Mutations in a nanobody against a Serpentinicella phosphoesterase

Target, the phosphoesterase or possibly one domain of it: MRIGILGDSHEQVKDIDRCIKKLNNVNIIIHTGDMLKDALYITRKHNIPVIGVRGNCDPYNAGEEEILYTANNYNILICHGHNYGVKSSLKMILHRGKNANAHIIVFGHTHIPYYEQVDSIHLLNPGSLAFPRGFSKKSVAIIEINERISIKHIEV

Starting nanobody, numbered sequentially along the chain: QVQLVESGGGLVQPGGSLRLSCAASGSIPSNRVMGWYRQAPGKQRELVAHITFFGITRYADSVKGRFTISRDNAKNTVYLQMNSLKPEDTAVYYCNESPPEALLLPPEEIDDLGSWGQGTQVTVSS

Folding the sequences together gives this model.
């Protein structure tokens, strides 16, 4: 099972279309927000199922701020991260993931790609598809779930 | 043009179990989403669970840990295993097949997007 991960795409349609070419053979895409309307664009133009959450730049009443999905018995907690102070510390979002029995936490907001396994939880930020920060590049990620979880960032 | 037929509803006591089935008239494309919804008298239709072709699932908070959605792609059938049933689970349960944008839209915006079964009654009562 291959899951494409992207976020902080900020309505940059050219960047979106380019990254879809790099997300070959994905079964579903997770969009971490900013902007949730980009998730709808992807599903309508590229005919790929997309799960999406509201970011801090999204309309107040658009979509959901947090979603829990299960893939092959692995629980995936999806949020943008702005409500958990992820620019300052990952302690709150990690605590939330533990309470949700998450195996994977996917977030955005920082515009910086990140991956670590902390306390058996895979903690992943795909970076920004549109406006990377901290000398990072435009990026997305792939989660592969087979017998185990593997995670890879892809420069766009 | 896909026809969906639900079965397995009935009367059960609180704490009981039921297994709903939804048989599709033909193959469901791999980008479509299958789901169970329910509607109690005088209430809006609400999501119970949905499942993608590759087995990615989501549940309403009110049913987490009690209900399990599954699918058999070879049989074009989706199931809902309902355990620890409560009186508030009493409703007509509908099977739905929808295009992928249903993953992003609220339940009230998907009524016209896909195919619906006729529903099966579940009654949880002493």
């Amino acid at each position: 099972m291959r899951i494409g991960i992207l976020g902080d795409s900020h309505e940059q349609v050219k960047d979106i279309d380019r990254c879809i070419k790099k997300l070959n053979n994905v079964n579903i895409i997770i969009h971490t927000g900013d902007m949730l309307k980009d998730a709808l664009y992807i599903t309508r133009k590229h005919n790929i199922p997309v799960i999406g959450v509201r970011g801090n730049c999204d309309p107040y009443n658009a979509g959901e701020e947090e979603i829990l999905y299960t893939a092959n018995n692995y629980n995936i907690l999806i949020c943008h991260g702005h409500n958990y102070g992820v620019k300052s510390s990952l302690k709150m979002i990690l605590h939330r993931g533990k309470n949700a029995n998450a195996h994977i936490i996917v977030f955005g907001h920082t515009h910086i790609p990140y991956y670590e396994q902390v306390d058996s939880i895979h903690l992943l930020n795909p970076g920004s598809l549109a406006f990377p920060r901290g000398f990072s590049k435009k990026s997305v990620a792939i989660i592969e779930i087979n017998e185990r979880i593997s995670i890879k960032h892809i420069e766009v | 043009q896909v026809q969906l037929v639900e079965s397995g509803g009935g009367l059960v006591q609180p704490g009981g179990s039921l297994r709903l089935s939804c048989a599709a008239s033909g193959s469901i494309p791999s980008n479509r989403v299958m789901g169970w919804y329910r509607q109690a008298p005088g209430k809006q239709r609400e999501l119970v669970a949905h499942i993608t072709f590759f087995g990615i699932t989501r549940y309403a908070d009110s049913v987490k840990g009690r209900f399990t959605i599954s699918r058999d792609n070879a049989k074009n059938t989706v199931y809902l295993q309902m355990n620890s049933l409560k009186p508030e689970d009493t409703a007509v349960y509908y099977c739905n097949e929808s295009p992928p944008e249903a993953l992003l839209l609220p339940p009230e915006e998907i009524d016209d997007l896909g195919s619906w079964g006729q529903g099966t009654q579940v009654t949880v009562s002493s």

All structures and binding outcomes described here were computed, and none was measured.

(1) The mutant combining F54Y and P100D came out far behind the starting design in the prediction. Phe54, in CDR2, had rested against the target's Asn27, and Pro100, in CDR3, against its Pro49. The nanobody now sat differently: Tyr54 hydrogen-bonded to target Asn47 and lay against Thr43 and Pro49, while Asp100 formed a salt bridge with Arg44. These new polar contacts apparently did not repay the loss of the original arrangement.

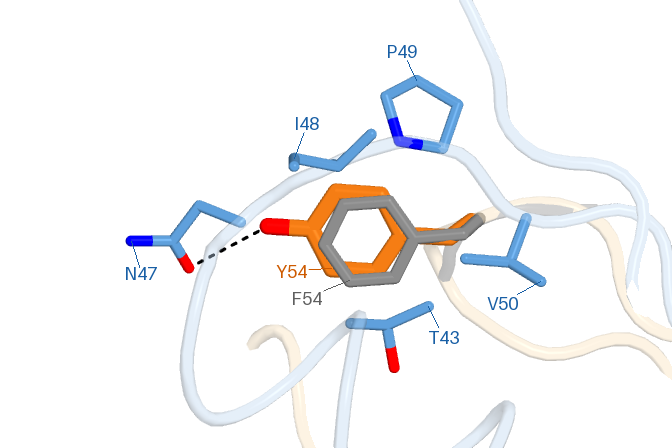
F54Y near target Thr43, Asn47 and Pro49, with the old binder laid onto the new pose, the old side chain in gray, the new one in orange and target residues in blue. The close-ups each come from a single predicted structure, whose polar contacts are dashed; the text goes by what most predictions agree on, which may be fewer bonds.

(2) P99G, in CDR3, was predicted to boost binding. Neither proline nor glycine made steady contact with the target, so the contacts offered no explanation, although a more flexible backbone may have helped the loop settle. This mutant became the parent sequence.

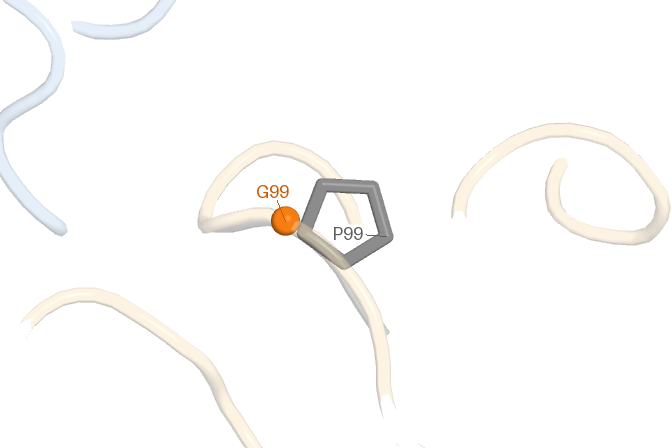
P99G, with no target residue close enough to be drawn.

(3) With L104G, the nanobody was expected to be a much weaker binder than the parent sequence. Leu104 of CDR3 had nestled among the target's Ala39, Leu40, Val50 and Ile51, a hydrophobic patch where a helix met a strand. Glycine had no side chain to cover that patch, and no reliable binding arrangement emerged, suggesting that the leucine served as an anchor.

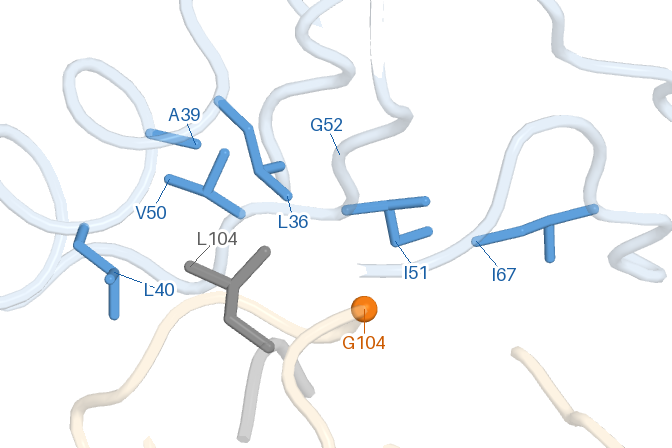
L104G, overlaid on the parent's pose, near target Ala39, Leu40, Val50 and Ile51.

(4) F54P together with L103K was far inferior by the score. In the parent sequence, Phe54 touched the target's Asn27, and Leu103 of CDR3 covered its Pro49 and Val50. The mutant could not be placed with confidence. A charged lysine would be a poor match for that nonpolar surface, but this pair alone could not show which mutation was responsible.

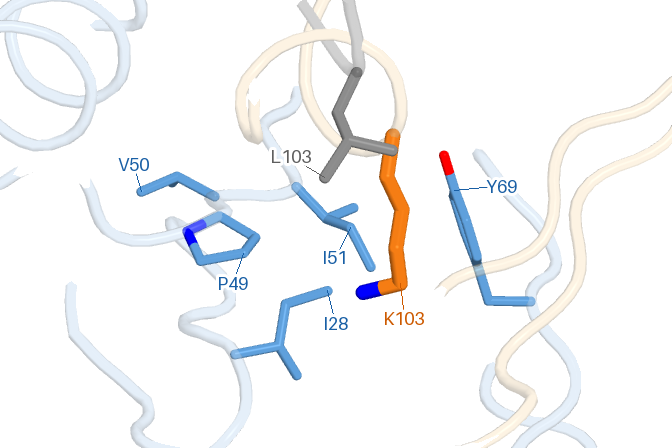
L103K, overlaid on the parent's pose, near target Pro49, Val50 and Ile51.

(5) Pairing F54I with L105A was predicted to diminish binding greatly. Ile54 kept the contact with target Asn27 and added Met1, while position 105 of CDR3 had no steady partner before or after. Elsewhere, the nanobody's Glu101 stopped packing against target Arg44. The local contacts did little to explain so large a decline.

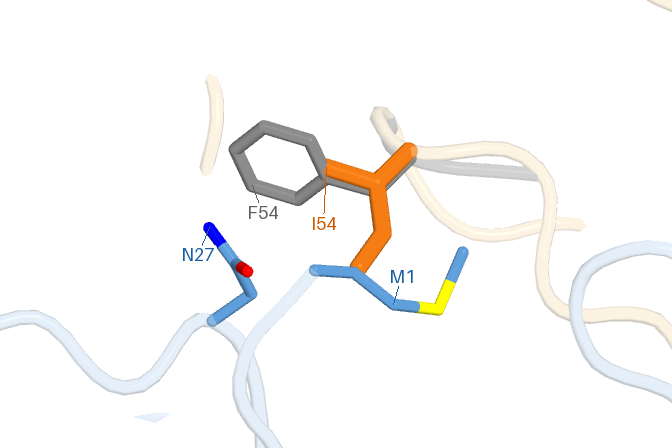
F54I beside target Met1 and Asn27.

(6) F54P alone came out behind the parent sequence. Proline touched target Met1 as well as Asn27, and the nanobody's Ile56 gained Ile3, but Glu101 again lost its packing against target Arg44. The constrained backbone of proline may have suited CDR2 poorly. Since the decline was milder than in mutant 4, L103K had probably added to the damage there.

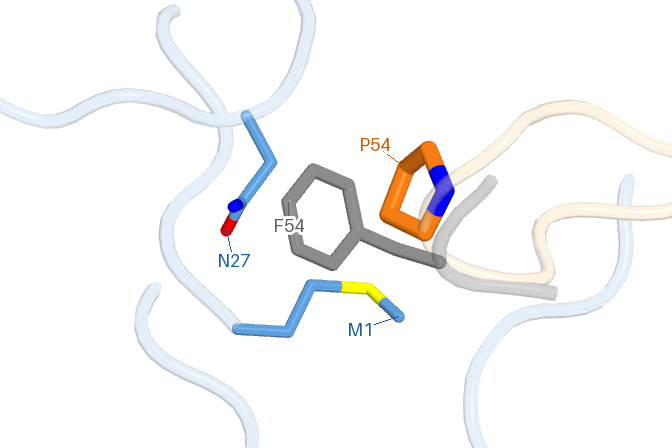
F54P beside target Met1 and Asn27.

(7) The mutant carrying H50W and E101T was expected to be a far weaker binder. His50 of CDR2 had packed against and hydrogen-bonded to the target's Tyr69, whereas tryptophan found no lasting partner. Thr101 touched target Leu40 and Thr43 but gave up the glutamate's salt bridge to Arg44, which now paired with the nanobody's Asp111. The backbone hydrogen bond from nanobody Thr57 to target Thr70 also vanished. CDR2 seemed to have shifted along the target's strand, though neither mutation was tested alone.

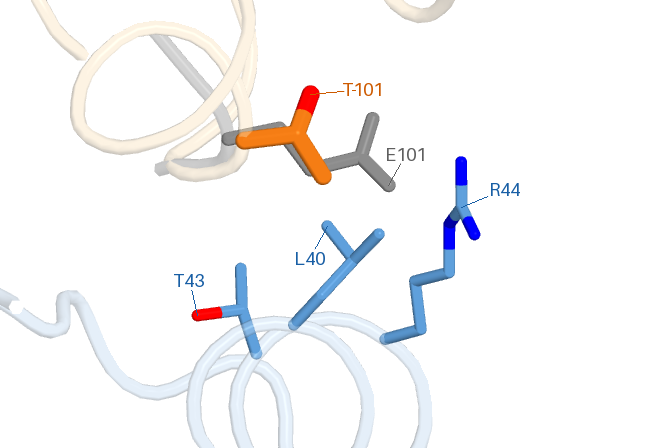
E101T near target Leu40, Thr43 and Arg44.

(8) T52V and G55V, both in CDR2, together proved superior by the score. Position 52 only grazed the target's Ile28 with either side chain. Gly55 had merely brushed target Thr70, but Val55 packed against Met1 and Asn72 and formed a backbone hydrogen bond with Asn72. The nanobody's Phe53 gained target Asn27 and Pro49, while Phe54 left Asn27 and Asn31 lost its hydrogen bond to target Asn47. The added packing and backbone pairing offered a plausible reason for the gain, without dividing the credit. Both mutations entered the parent sequence.

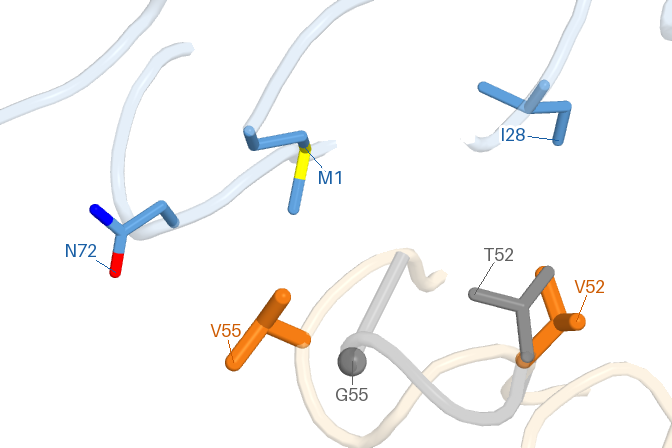
G55V and T52V near target Met1, Ile28 and Asn72.

(9) I56V left predicted binding essentially unchanged. Ile56 of CDR2 had reached the target's Met1, Ile28, Tyr69 and Ala71, and the shorter valine retained only Tyr69 and Ala71. The nanobody's Val55 also lost target Met1, and Glu101 lost Leu40. These contacts appeared dispensable here, but the mutation was not adopted.

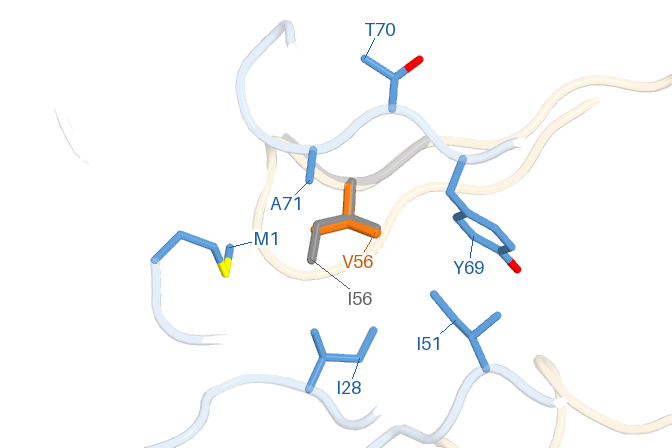
I56V near target Met1, Ile28, Tyr69 and Ala71.

(10) The combination of T57H and P100L fell far behind in the prediction. Thr57 of CDR2 had bonded through its backbone to the target's Thr70, and Pro100 had lain against target Thr43 and Pro49. The mutant had no dependable placement. Histidine could in principle have kept a backbone bond, which made the loss of the compact, rigid proline a reasonable but unproven suspect.

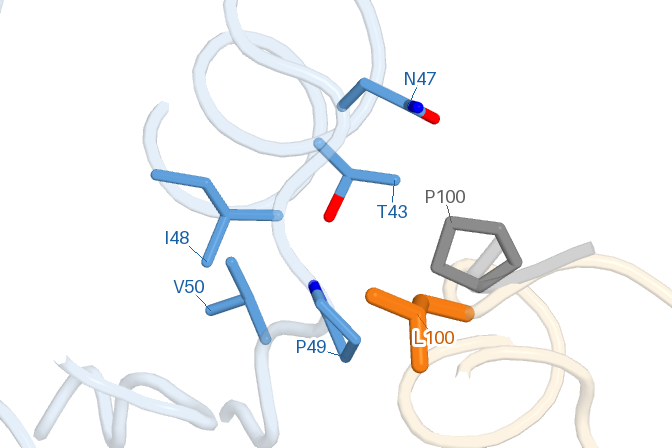
P100L, overlaid on the parent's pose, near target Thr43, Asn47 and Pro49.

(11) F53L with D112E came out about level with the parent sequence. In CDR2, Leu53 kept the contact with target Asn27 and exchanged Pro49 for Ile28, while the nanobody's Asn31 took up Pro49. Position 112 of CDR3 made no steady contact with either acidic side chain. One patch of packing seemed to have been traded for another, and the parent sequence was retained.

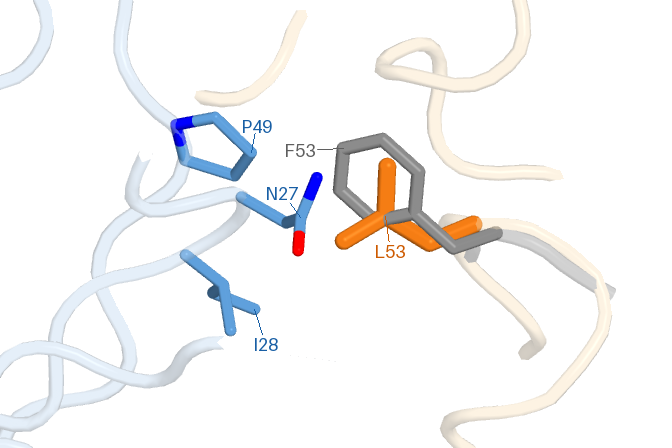
F53L near target Asn27, Ile28 and Pro49.

(12) T57L made no appreciable difference to predicted binding. Leucine preserved the backbone hydrogen bond to the target's Thr70, although the nanobody's Val55 slipped off target Met1. A bond between main chains requires no particular side chain, which probably explained the tolerance. The mutation was not carried forward.

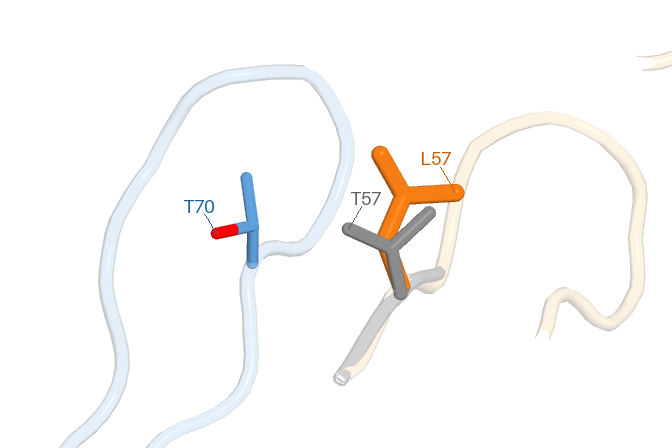
T57L beside target Thr70.

(13) R58L was predicted to diminish binding sharply. Arg58 of CDR2 had formed a salt bridge with the target's Glu64 and packed against Ile67 and Tyr69. Leucine kept none of these and touched target Arg44 instead, while the nanobody's Val55 lost target Met1 and Ile56 lost Ala71. The arginine's long chain and positive tip had probably helped hold CDR2 in place.

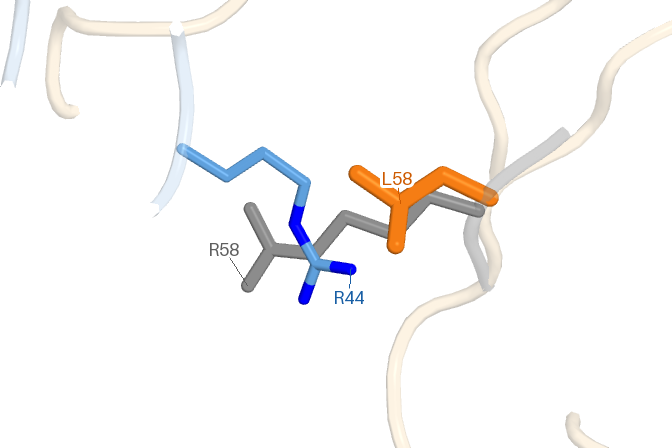
R58L beside target Arg44, with the old binder laid onto the new pose.

(14) When F53L and I56V were combined, the mutant came out ahead in the prediction. Leu53 left the target's Pro49 to lie against Met1, Asn27 and Ile28, while Val56 gave up Ile28 but kept Met1, Tyr69 and Ala71. The nanobody's Val52 and Asn31 gained target Pro49, and Asn31 hydrogen-bonded to the backbone of Asn47. In CDR3, Pro100 lost target Thr43, and Glu101 lost its packing on Leu40 and Arg44. Neither mutation had helped in mutants 9 and 11, so their effects appeared coupled, perhaps because the shorter valine left room for leucine at Ile28. This became the new parent sequence.

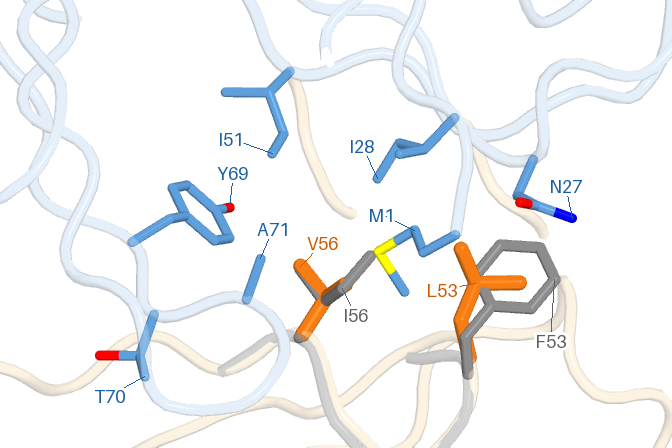
I56V and F53L near target Met1, Asn27, Ile28, Tyr69 and Ala71.

(15) V52I plus L53N was inferior by the score. Ile52 touched the target's Pro49 as valine had, but Asn53 kept only Met1, losing Asn27 and Ile28. The nanobody's Leu104 also lost target Thr43 and Ile51, while Pro100 regained Thr43. A polar amide probably covered Ile28 less well than leucine, though the larger residue at 52 could also have contributed.

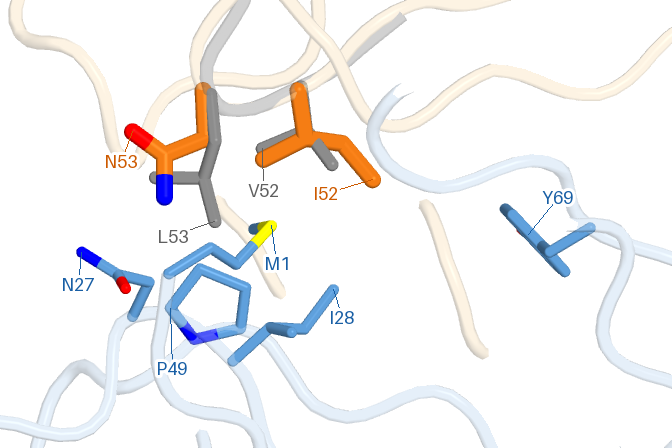
L53N and V52I near target Met1, Asn27, Ile28 and Pro49.

(16) L53F and L105S yielded what was expected to be a much weaker binder. The restored Phe53 touched the target's Met1, Asn27 and Pro49 but not Ile28. The nanobody's Val52 lost target Pro49, Asn31 lost its bond to the Asn47 backbone, and Pro100 traded Asn47 for Thr43. Ser105 lacked even the faint contact that leucine had made with target Leu40 and Arg44. As in mutant 5, a large decline accompanied a smaller residue at 105, hinting at a role in shaping CDR3, although that change was never isolated.

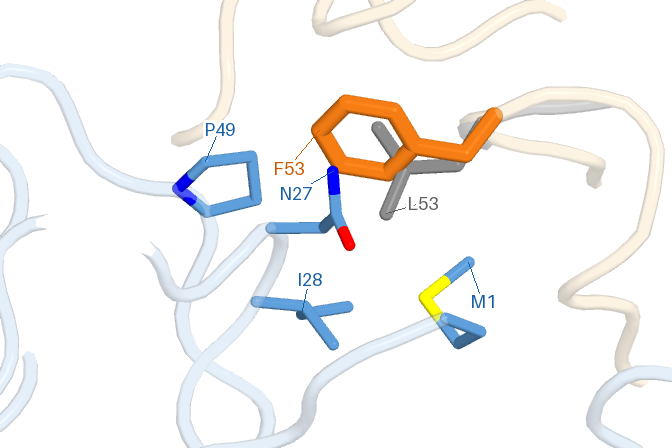
L53F near target Met1, Asn27, Ile28 and Pro49.

(17) The prediction put V56M with R58Q far behind the parent sequence. Met56 kept the valine's contacts and added the target's Ile28. Gln58 packed against and hydrogen-bonded to target Tyr69, but lost Ile67 and the salt bridge to Glu64. Target Thr43 passed from the nanobody's Leu104 to Pro100. Read alongside R58L, this suggested that a neutral side chain could not replace the arginine, although methionine may have shared the blame.

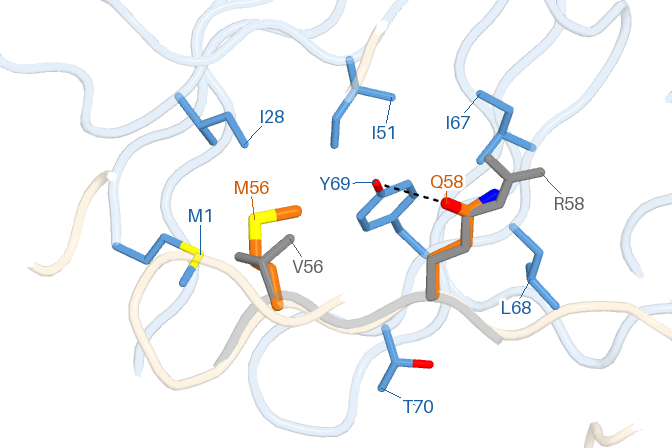
V56M and R58Q near target Met1, Ile28, Ile67 and Tyr69.

(18) L53D with P100E was predicted to diminish binding severely. Leu53 had covered the target's Met1, Asn27 and Ile28, and Pro100 had fitted against its Asn47, Ile48 and Pro49. With both replaced, the position of the nanobody was uncertain. Burying carboxylates against these uncharged, largely nonpolar surfaces would probably have been costly at either site.

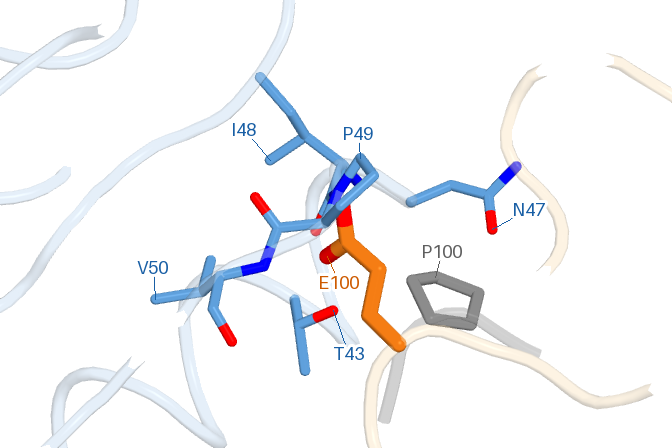
P100E, overlaid on the parent's pose, near target Asn47, Ile48 and Pro49.

The best design overall was mutant 14, which carried T52V, F53L, G55V, I56V and P99G. It came out far ahead of the starting nanobody in the prediction, with a confidently modelled interface.

Final sequence: QVQLVESGGGLVQPGGSLRLSCAASGSIPSNRVMGWYRQAPGKQRELVAHIVLFVVTRYADSVKGRFTISRDNAKNTVYLQMNSLKPEDTAVYYCNESGPEALLLPPEEIDDLGSWGQGTQVTVSS

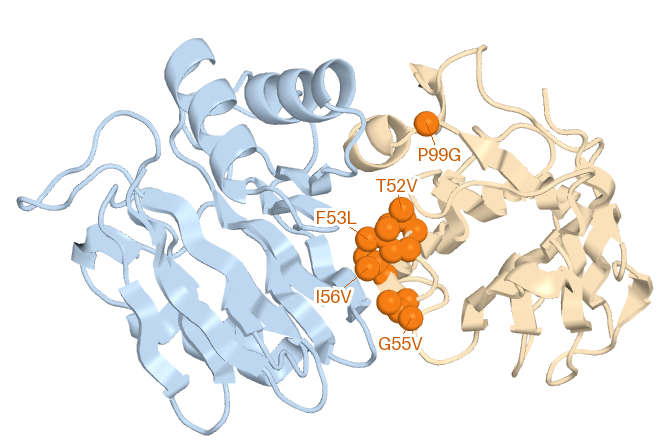
The whole final complex, with the target in pale blue, the nanobody in pale orange and the side chains that differ from the start as orange spheres.

For CDR3, the predictions favored a hydrophobic anchor, Leu104, set among the target's Ala39, Leu40, Thr43, Val50, Ile51 and Gly52. Beside it, Leu103 covered target Pro49 and Val50, and Pro100 fitted the target's loop from Asn47 to Pro49, which Asn31 of CDR1 also contacted. Glycine was preferred to proline at 99, despite making no steady contact.

For CDR2, they favored modest aliphatic side chains, namely Val52, Leu53, Val55 and Val56, spread over the target's Met1, Ile28, Pro49, Tyr69 and Ala71. Positions 55 and 57 supplied backbone hydrogen bonds to target Asn72 and Thr70, with either threonine or leucine tolerated at 57. The favored polar side chains were Arg58, paired with target Glu64, and His50, bonded to target Tyr69.

The predictions argued most directly against removing the side chain at 104 or the arginine at 58. On weaker evidence, mostly from paired mutations, they also disfavored polar or charged residues at 53 and 103, tryptophan at 50, and replacement of Phe54, Pro100 or Leu105.